# Reading a minibinder interface on a Chromatiales endonuclease

The binder, a 67-residue miniprotein, covers a mixed surface on a Chromatiales endonuclease: short strands with exposed nonpolar side chains, bordered by helices rich in arginine and glutamate.

Target sequence: MDLSSCGLGAFAGNTRAERVEAEHVFPAAQFGNFRLCWREPERFEECTKSNGKTVSGRACCERVDPVFEAAHNDLHNLYPSVGQVNGQRSDYNWGMVSSRDAETFGDCGIRIDASIRRVQPPEAVRGDIARTMLYMRDTYGFRLSSQDTQLYTAWNNQDPPDAWEIERNRRIKAIQGVGNRYVEDYKRL

Starting binder: MKLFLKYKKVLPDGFDGDNTLYIILPVKFYDDDGDLHSFILVIRFKKNDNGDYDFISASFSDSDDDF

Modelled complex:
Amino acid sequence: MDLSSCGLGAFAGNTRAERVEAEHVFPAAQFGNFRLCWREPERFEECTKSNGKTVSGRACCERVDPVFEAAHNDLHNLYPSVGQVNGQRSDYNWGMVSSRDAETFGDCGIRIDASIRRVQPPEAVRGDIARTMLYMRDTYGFRLSSQDTQLYTAWNNQDPPDAWEIERNRRIKAIQGVGNRYVEDYKRL
Amino acid sequence: MKLFLKYKKVLPDGFDGDNTLYIILPVKFYDDDGDLHSFILVIRFKKNDNGDYDFISASFSDSDDDF
């Protein structure tokens, strides 16, 4: 993704806007924020720093919850993103956004609608996103609504994996030991 | 350092235009006060005319930062 196509130039004085960050395709808050470690980190001795302060709920869950830690650090779920865009996406679900009041970021094709809490991804990555969401559901037992499952089925079928996505999956499998079966055993759903 | 040897190039060439290499690294370490830090590091290189990669940036978010 060309950073200038996302309007990075308009945010040139903003350190976050200039930063490329890892984005969780399946948002970490959606698999984390219901957990006791996230909601009440002060109840965990492991979540108290040397200065006596409690770490954030996300940081606490990384320390004490092996399932959260695994999902949070799963390379299949991590993509580079522009920091301003990642911050404004927050924990919103993927979807189609048609409102003319939707927030956009230059030419990169992302549309965000806070009123319905949805993010429309660029067309070229919709298959990648769908296969990641299905992988995360299957791997960690996370839930997807029937509506989201239908959306990701459609995106998977409309946007099959390209050579880039196949090679990415092969590399992550070599590092982590497990590939995304929706990529390596691709089929229309 | 061993981090670069353990974490191979995750993204194939061409993600952010031609010749940009991205490395994504989940990292944990303890600081001098014994406090644990967890973050995800994104490192960028650009392929130059000689075929070598020049460092562009390294970025991360501390797990204590909210998005």

At the start, binder strand 1 lies against target W164 to I172, strand 2 crosses target L75 to P80, and strands 3 and 4 reach target R19 to A22. Every structure and outcome here comes from computation, and none from experiment. Each mutant is compared with the working design, the best so far. Substitutions are always in the binder, and target residues are marked as such.

## 1. S63D/D66Q

With S63D/D66Q included, the binder is predicted to track the working design closely. Binder S63 loses its hydrogen bond to target E62, as expected when a hydroxyl becomes a carboxylate, but binder S38 picks one up, perhaps compensating. Position 66 makes no lasting contact either way. Neither substitution is kept.

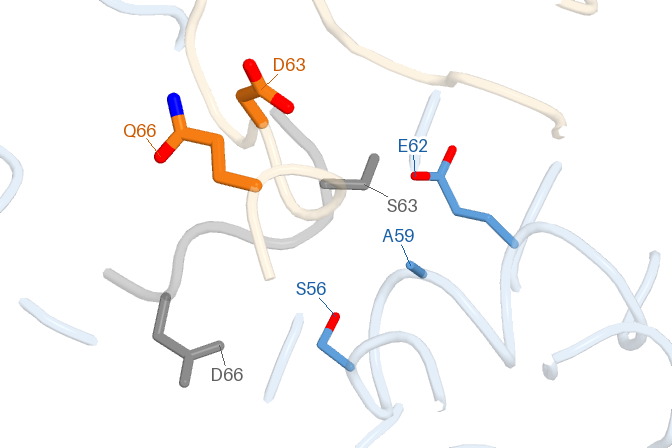
S63D/D66Q near target S56, A59 and E62, with old side chains gray, new ones orange and target residues blue. Here and below, any dashes link polar atoms that lie close in one sampled model; the text counts only contacts that most of the models share.

## 2. L11D/P26Y

The prediction marks L11D/P26Y as a far worse binder. Binder L11 rests against target P80, W164 and R168, and binder P26 against target N73 and L75. The mutant has no reliable pose. Burying a charge or crowding in a ring could each be responsible.

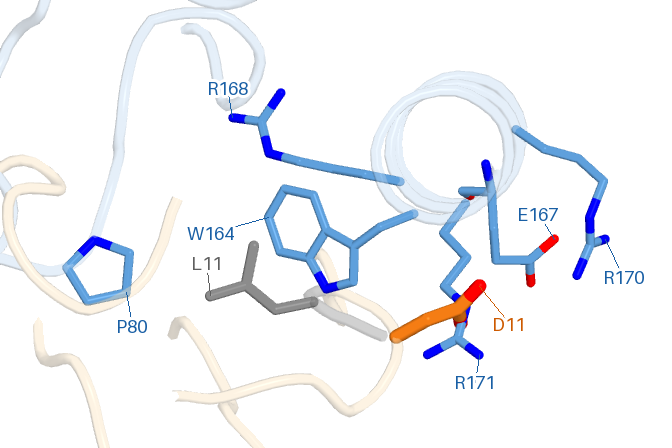
L11D, overlaid on the earlier pose, near target P80, W164 and R168.

## 3. V10W/I24Y

The affinity of V10W/I24Y is estimated to be far below the working design's. Binder V10 touches target I172, while binder I24 nestles among target L75, L78, Y79 and P80. With aromatic rings at both positions, no convincing complex emerges, possibly for lack of room.

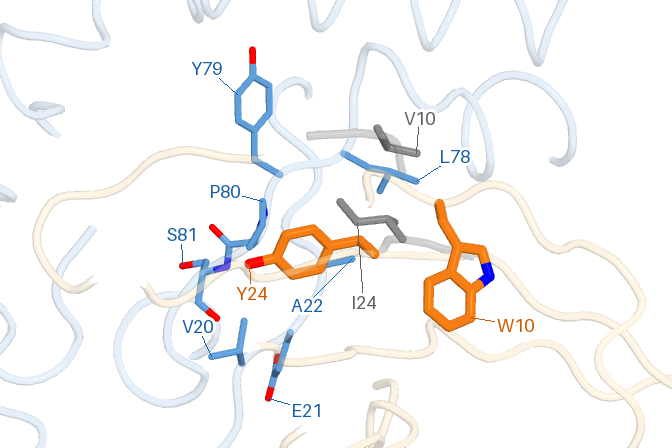
V10W/I24Y, overlaid on the earlier pose, near target V20 to A22 and L78 to S81.

## 4. P12V/P26V

Against the working design, P12V/P26V raises predicted affinity. Binder P12 lay against target W164 and its helix; V12 instead makes a backbone hydrogen bond to target R171. Binder V26 keeps target N73 but leaves L75, and binder K9 gains hydrogen bonds to target Q176 and the N73 backbone.

Valine suits strands and restores the backbone NH that proline lacks, which may let the sheet settle differently. The pair shares the credit and enters the working design.

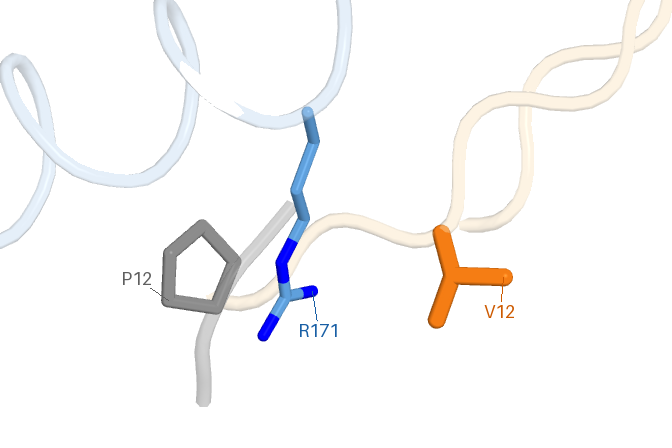
P12V beside target R171, with the old binder overlaid on the new pose.

## 5. K9L/G14W/D66Q

The predicted effect of K9L/G14W/D66Q on binding is negative. Leucine cannot make the side-chain hydrogen bonds of binder K9, and only grazes target L75 and I175. Binder L11 also loses its hold, now on target L75, I172 and I175. Binder W14 hardly reaches target W164, and Q66's new backbone bond to target R58 apparently cannot compensate.

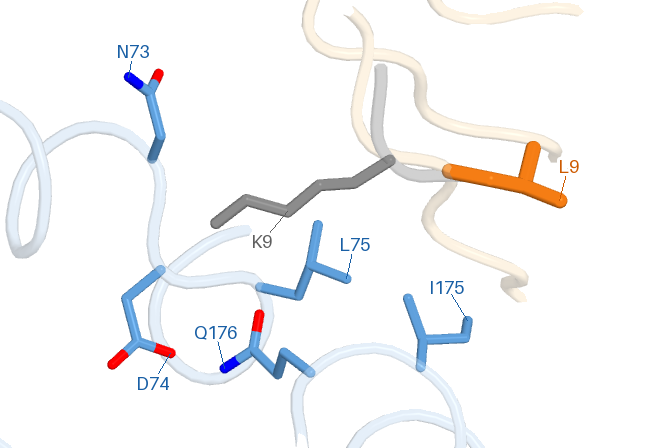
K9L near target N73, L75, I175 and Q176.

## 6. L11W/V26Q

Consider L11W/V26Q: its computed affinity is sharply lowered. Binder L11 fits against the aliphatic patch of target L75, I172 and I175, and binder V26 meets target N73. Both replacements are larger and may not fit, though without a dependable pose this remains inference.

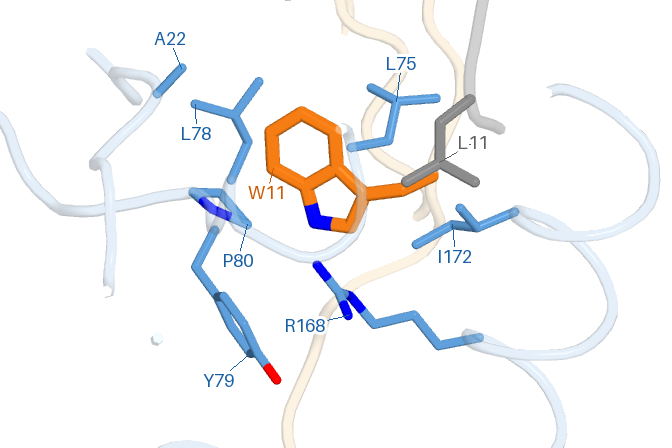
L11W near target L75, P80, R168 and I172.

## 7. V26L/D66E

Carrying V26L/D66E, the binder is expected to fall far short of the working design. Each side chain grows by one carbon, and the model no longer places the binder with confidence. Binder D66 only brushed target R58, so suspicion falls on binder position 26, where leucine may crowd target N73.

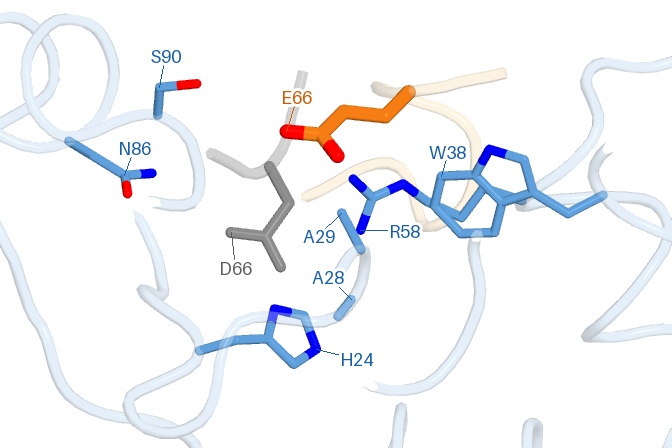
D66E, overlaid on the earlier pose, near target H24, W38 and R58.

## 8. I40L/F67L

I40L/F67L is modelled as a much poorer binder. Binder L40 touches target A22 and L78 just as isoleucine did, and position 67 stays unengaged. Elsewhere, binder V12 loses its bond to target R171 and binder V42 leaves target V20, while binder I24 regains target L78. Leucine's weaker strand preference may matter, but the local contacts do not explain so large a drop.

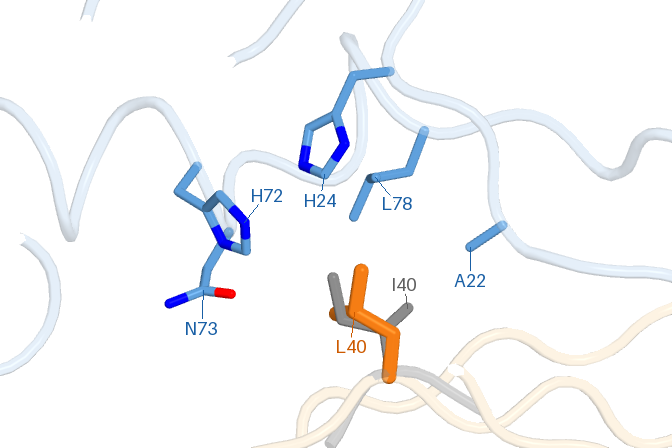
I40L near target A22, H72, N73 and L78.

## 9. L11W/K28Y/D64Q

For L11W/K28Y/D64Q, estimated affinity is far lower than the working design's, and the pose is unresolved. Tyrosine cannot form binder K28's salt bridges to target E62 and E69, and tryptophan may again overfill position 11. Binder D64 had only a glancing contact with target S56.

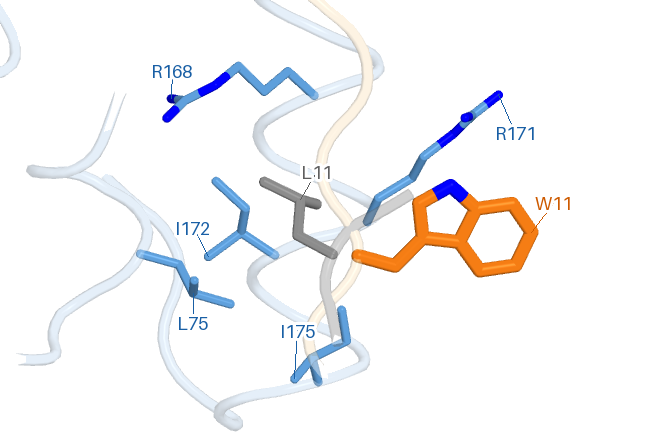
L11W near target L75, R171, I172 and I175.

## 10. V12T/I24V

V12T/I24V greatly lowers predicted affinity, leaving no trustworthy pose. Binder V12 bonds to target R171 through its backbone, which threonine could also do. Shortening binder I24 may weaken its contact with target Y79, but the cause is unsettled.

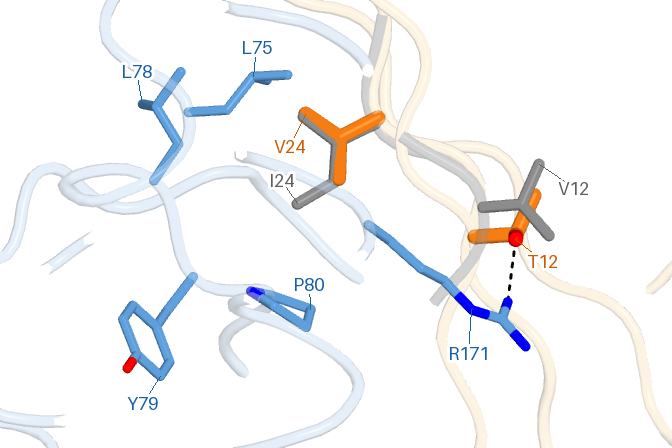
V12T/I24V near target L75, L78 to P80 and R171.

## 11. K9M/V26L/D65K

The computed effect of K9M/V26L/D65K is strongly negative. Methionine has lysine's reach without its amine, and binder position 9 loses its hydrogen bonds to target N73 and Q176. Binder L11 slips off target L75 and I175, and binder D13 loses a salt bridge to target R168. Binder L26 still touches target N73, while K65 finds no partner. The echo of K9L suggests that lysine anchors strand 1.

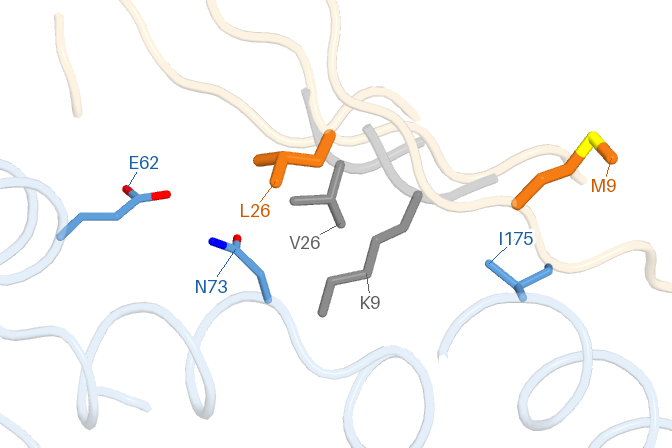
K9M/V26L near target E62, N73 and I175, with the old binder overlaid on the new pose.

## 12. I56V/D66S

Take I56V/D66S: predicted affinity is raised. Neither new side chain holds a contact with the target, so the benefit seems indirect. Binder D13 now meets target P80, G14 makes a backbone bond to target R171, and F15 reaches target A163, although binder R44 leaves target V20. Both substitutions are carried forward.

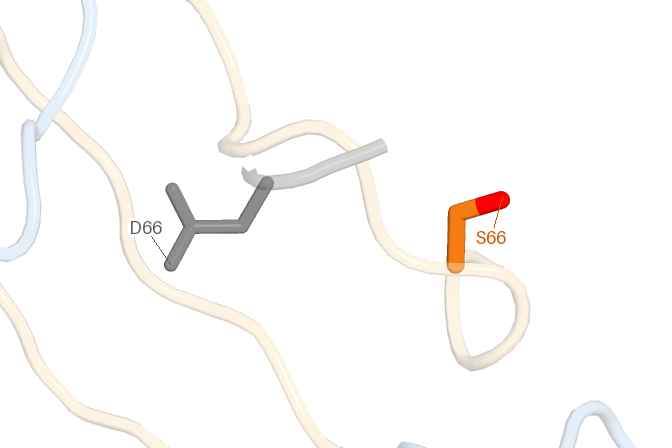
D66S, with the old binder overlaid on the new pose and no target residue close enough to draw.

## 13. S38N/S59V/F67N

With S38N/S59V/F67N, the binder is predicted to outbind the working design. Binder S38 scarcely reached target E62; the longer asparagine lies against it and hydrogen-bonds to target N73. Binder V59 trades serine's bond to the target V20 backbone for broader packing along target R19, V20 and E21. Binder N67 adds a backbone bond to target R58, and binder K28 swaps its salt bridge with target E62 for a bond to that residue's backbone. Any of the three may contribute, and all are kept.

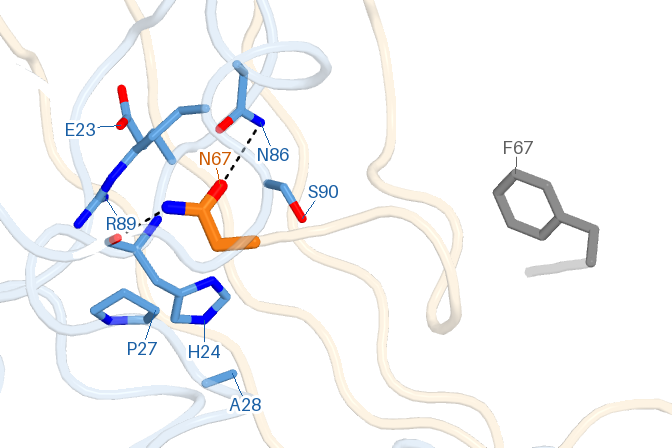
F67N near target H24, P27, N86 and R89, with the old binder overlaid on the new pose.

## 14. D13L/L36P

The model rates D13L/L36P a weaker binder. Binder L13 still covers target P80 and W164 and adds R168, but cannot accept aspartate's hydrogen bond from target W164. Binder G14 switches its backbone bond from target R171 to W164, while binder L11 and F15 lose target R171 and A163, respectively. Binder P36 preserves leucine's contacts with target R63.

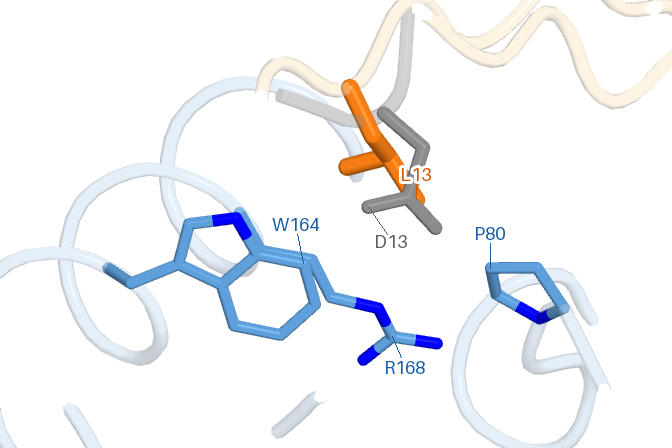
D13L near target P80, W164 and R168.

## 15. D13L/Y30R

The affinity of D13L/Y30R is estimated to be below the working design's. Binder position 30 has no stable target contact before or after, and the same losses recur around binder L13. This implicates D13L, although it never appears alone: aspartate's bond to target W164 may position the neighboring loop.

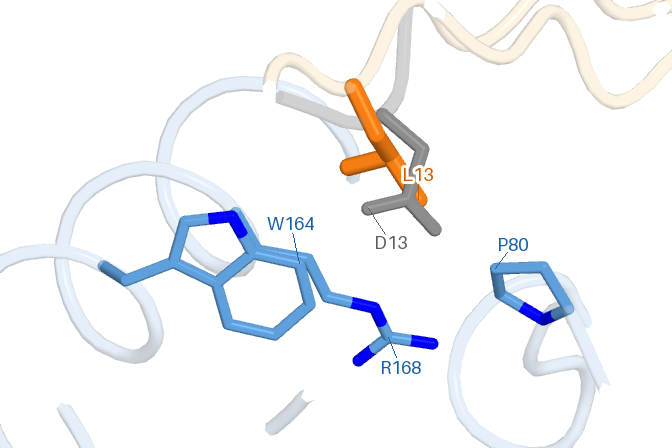
D13L beside target P80, W164 and R168.

## What this target wants

The best design is mutant 13, combining P12V/P26V/S38N/I56V/S59V/D66S/F67N. It is predicted to bind far better than the start, with a confidently modelled interface.

Final binder: MKLFLKYKKVLVDGFDGDNTLYIILVVKFYDDDGDLHNFILVIRFKKNDNGDYDFVSAVFSDSDDSN

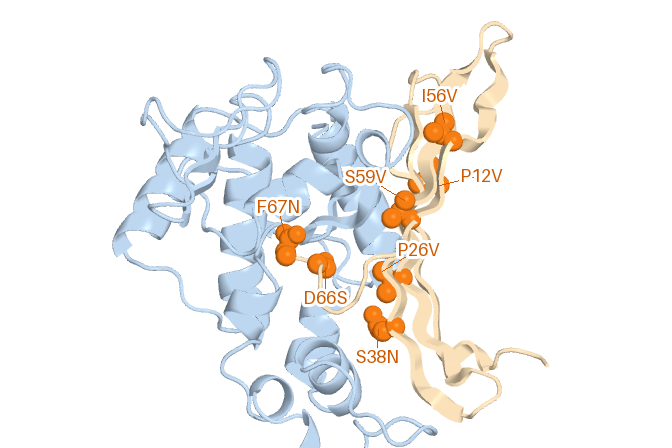
The final complex, with the target pale blue, the binder pale orange and side chains changed from the start as orange spheres.

On binder strand 1, the predictions favor lysine at 9 for target N73 and Q176, leucine at 11 for target L75, I172 and I175, valine at 12 with its backbone bonded to target R171, and aspartate at 13 for target W164. Across the sheet they favor moderate, β-branched side chains: binder I24 against target P80, V26 against target N73, I40 against target L78, and V42 and V59 along target R19 to A22. Polar partners complete the interface, with binder K28 at target E69 and binder N38 at target N73.

The predictions disfavor nonpolar replacements at binder 9 and 13, charge or bulk at 11, and side chains larger than valine at 26. Even conservative changes at 24 and 40 deserve caution. Because substitutions always came in groups, each preference is an inference.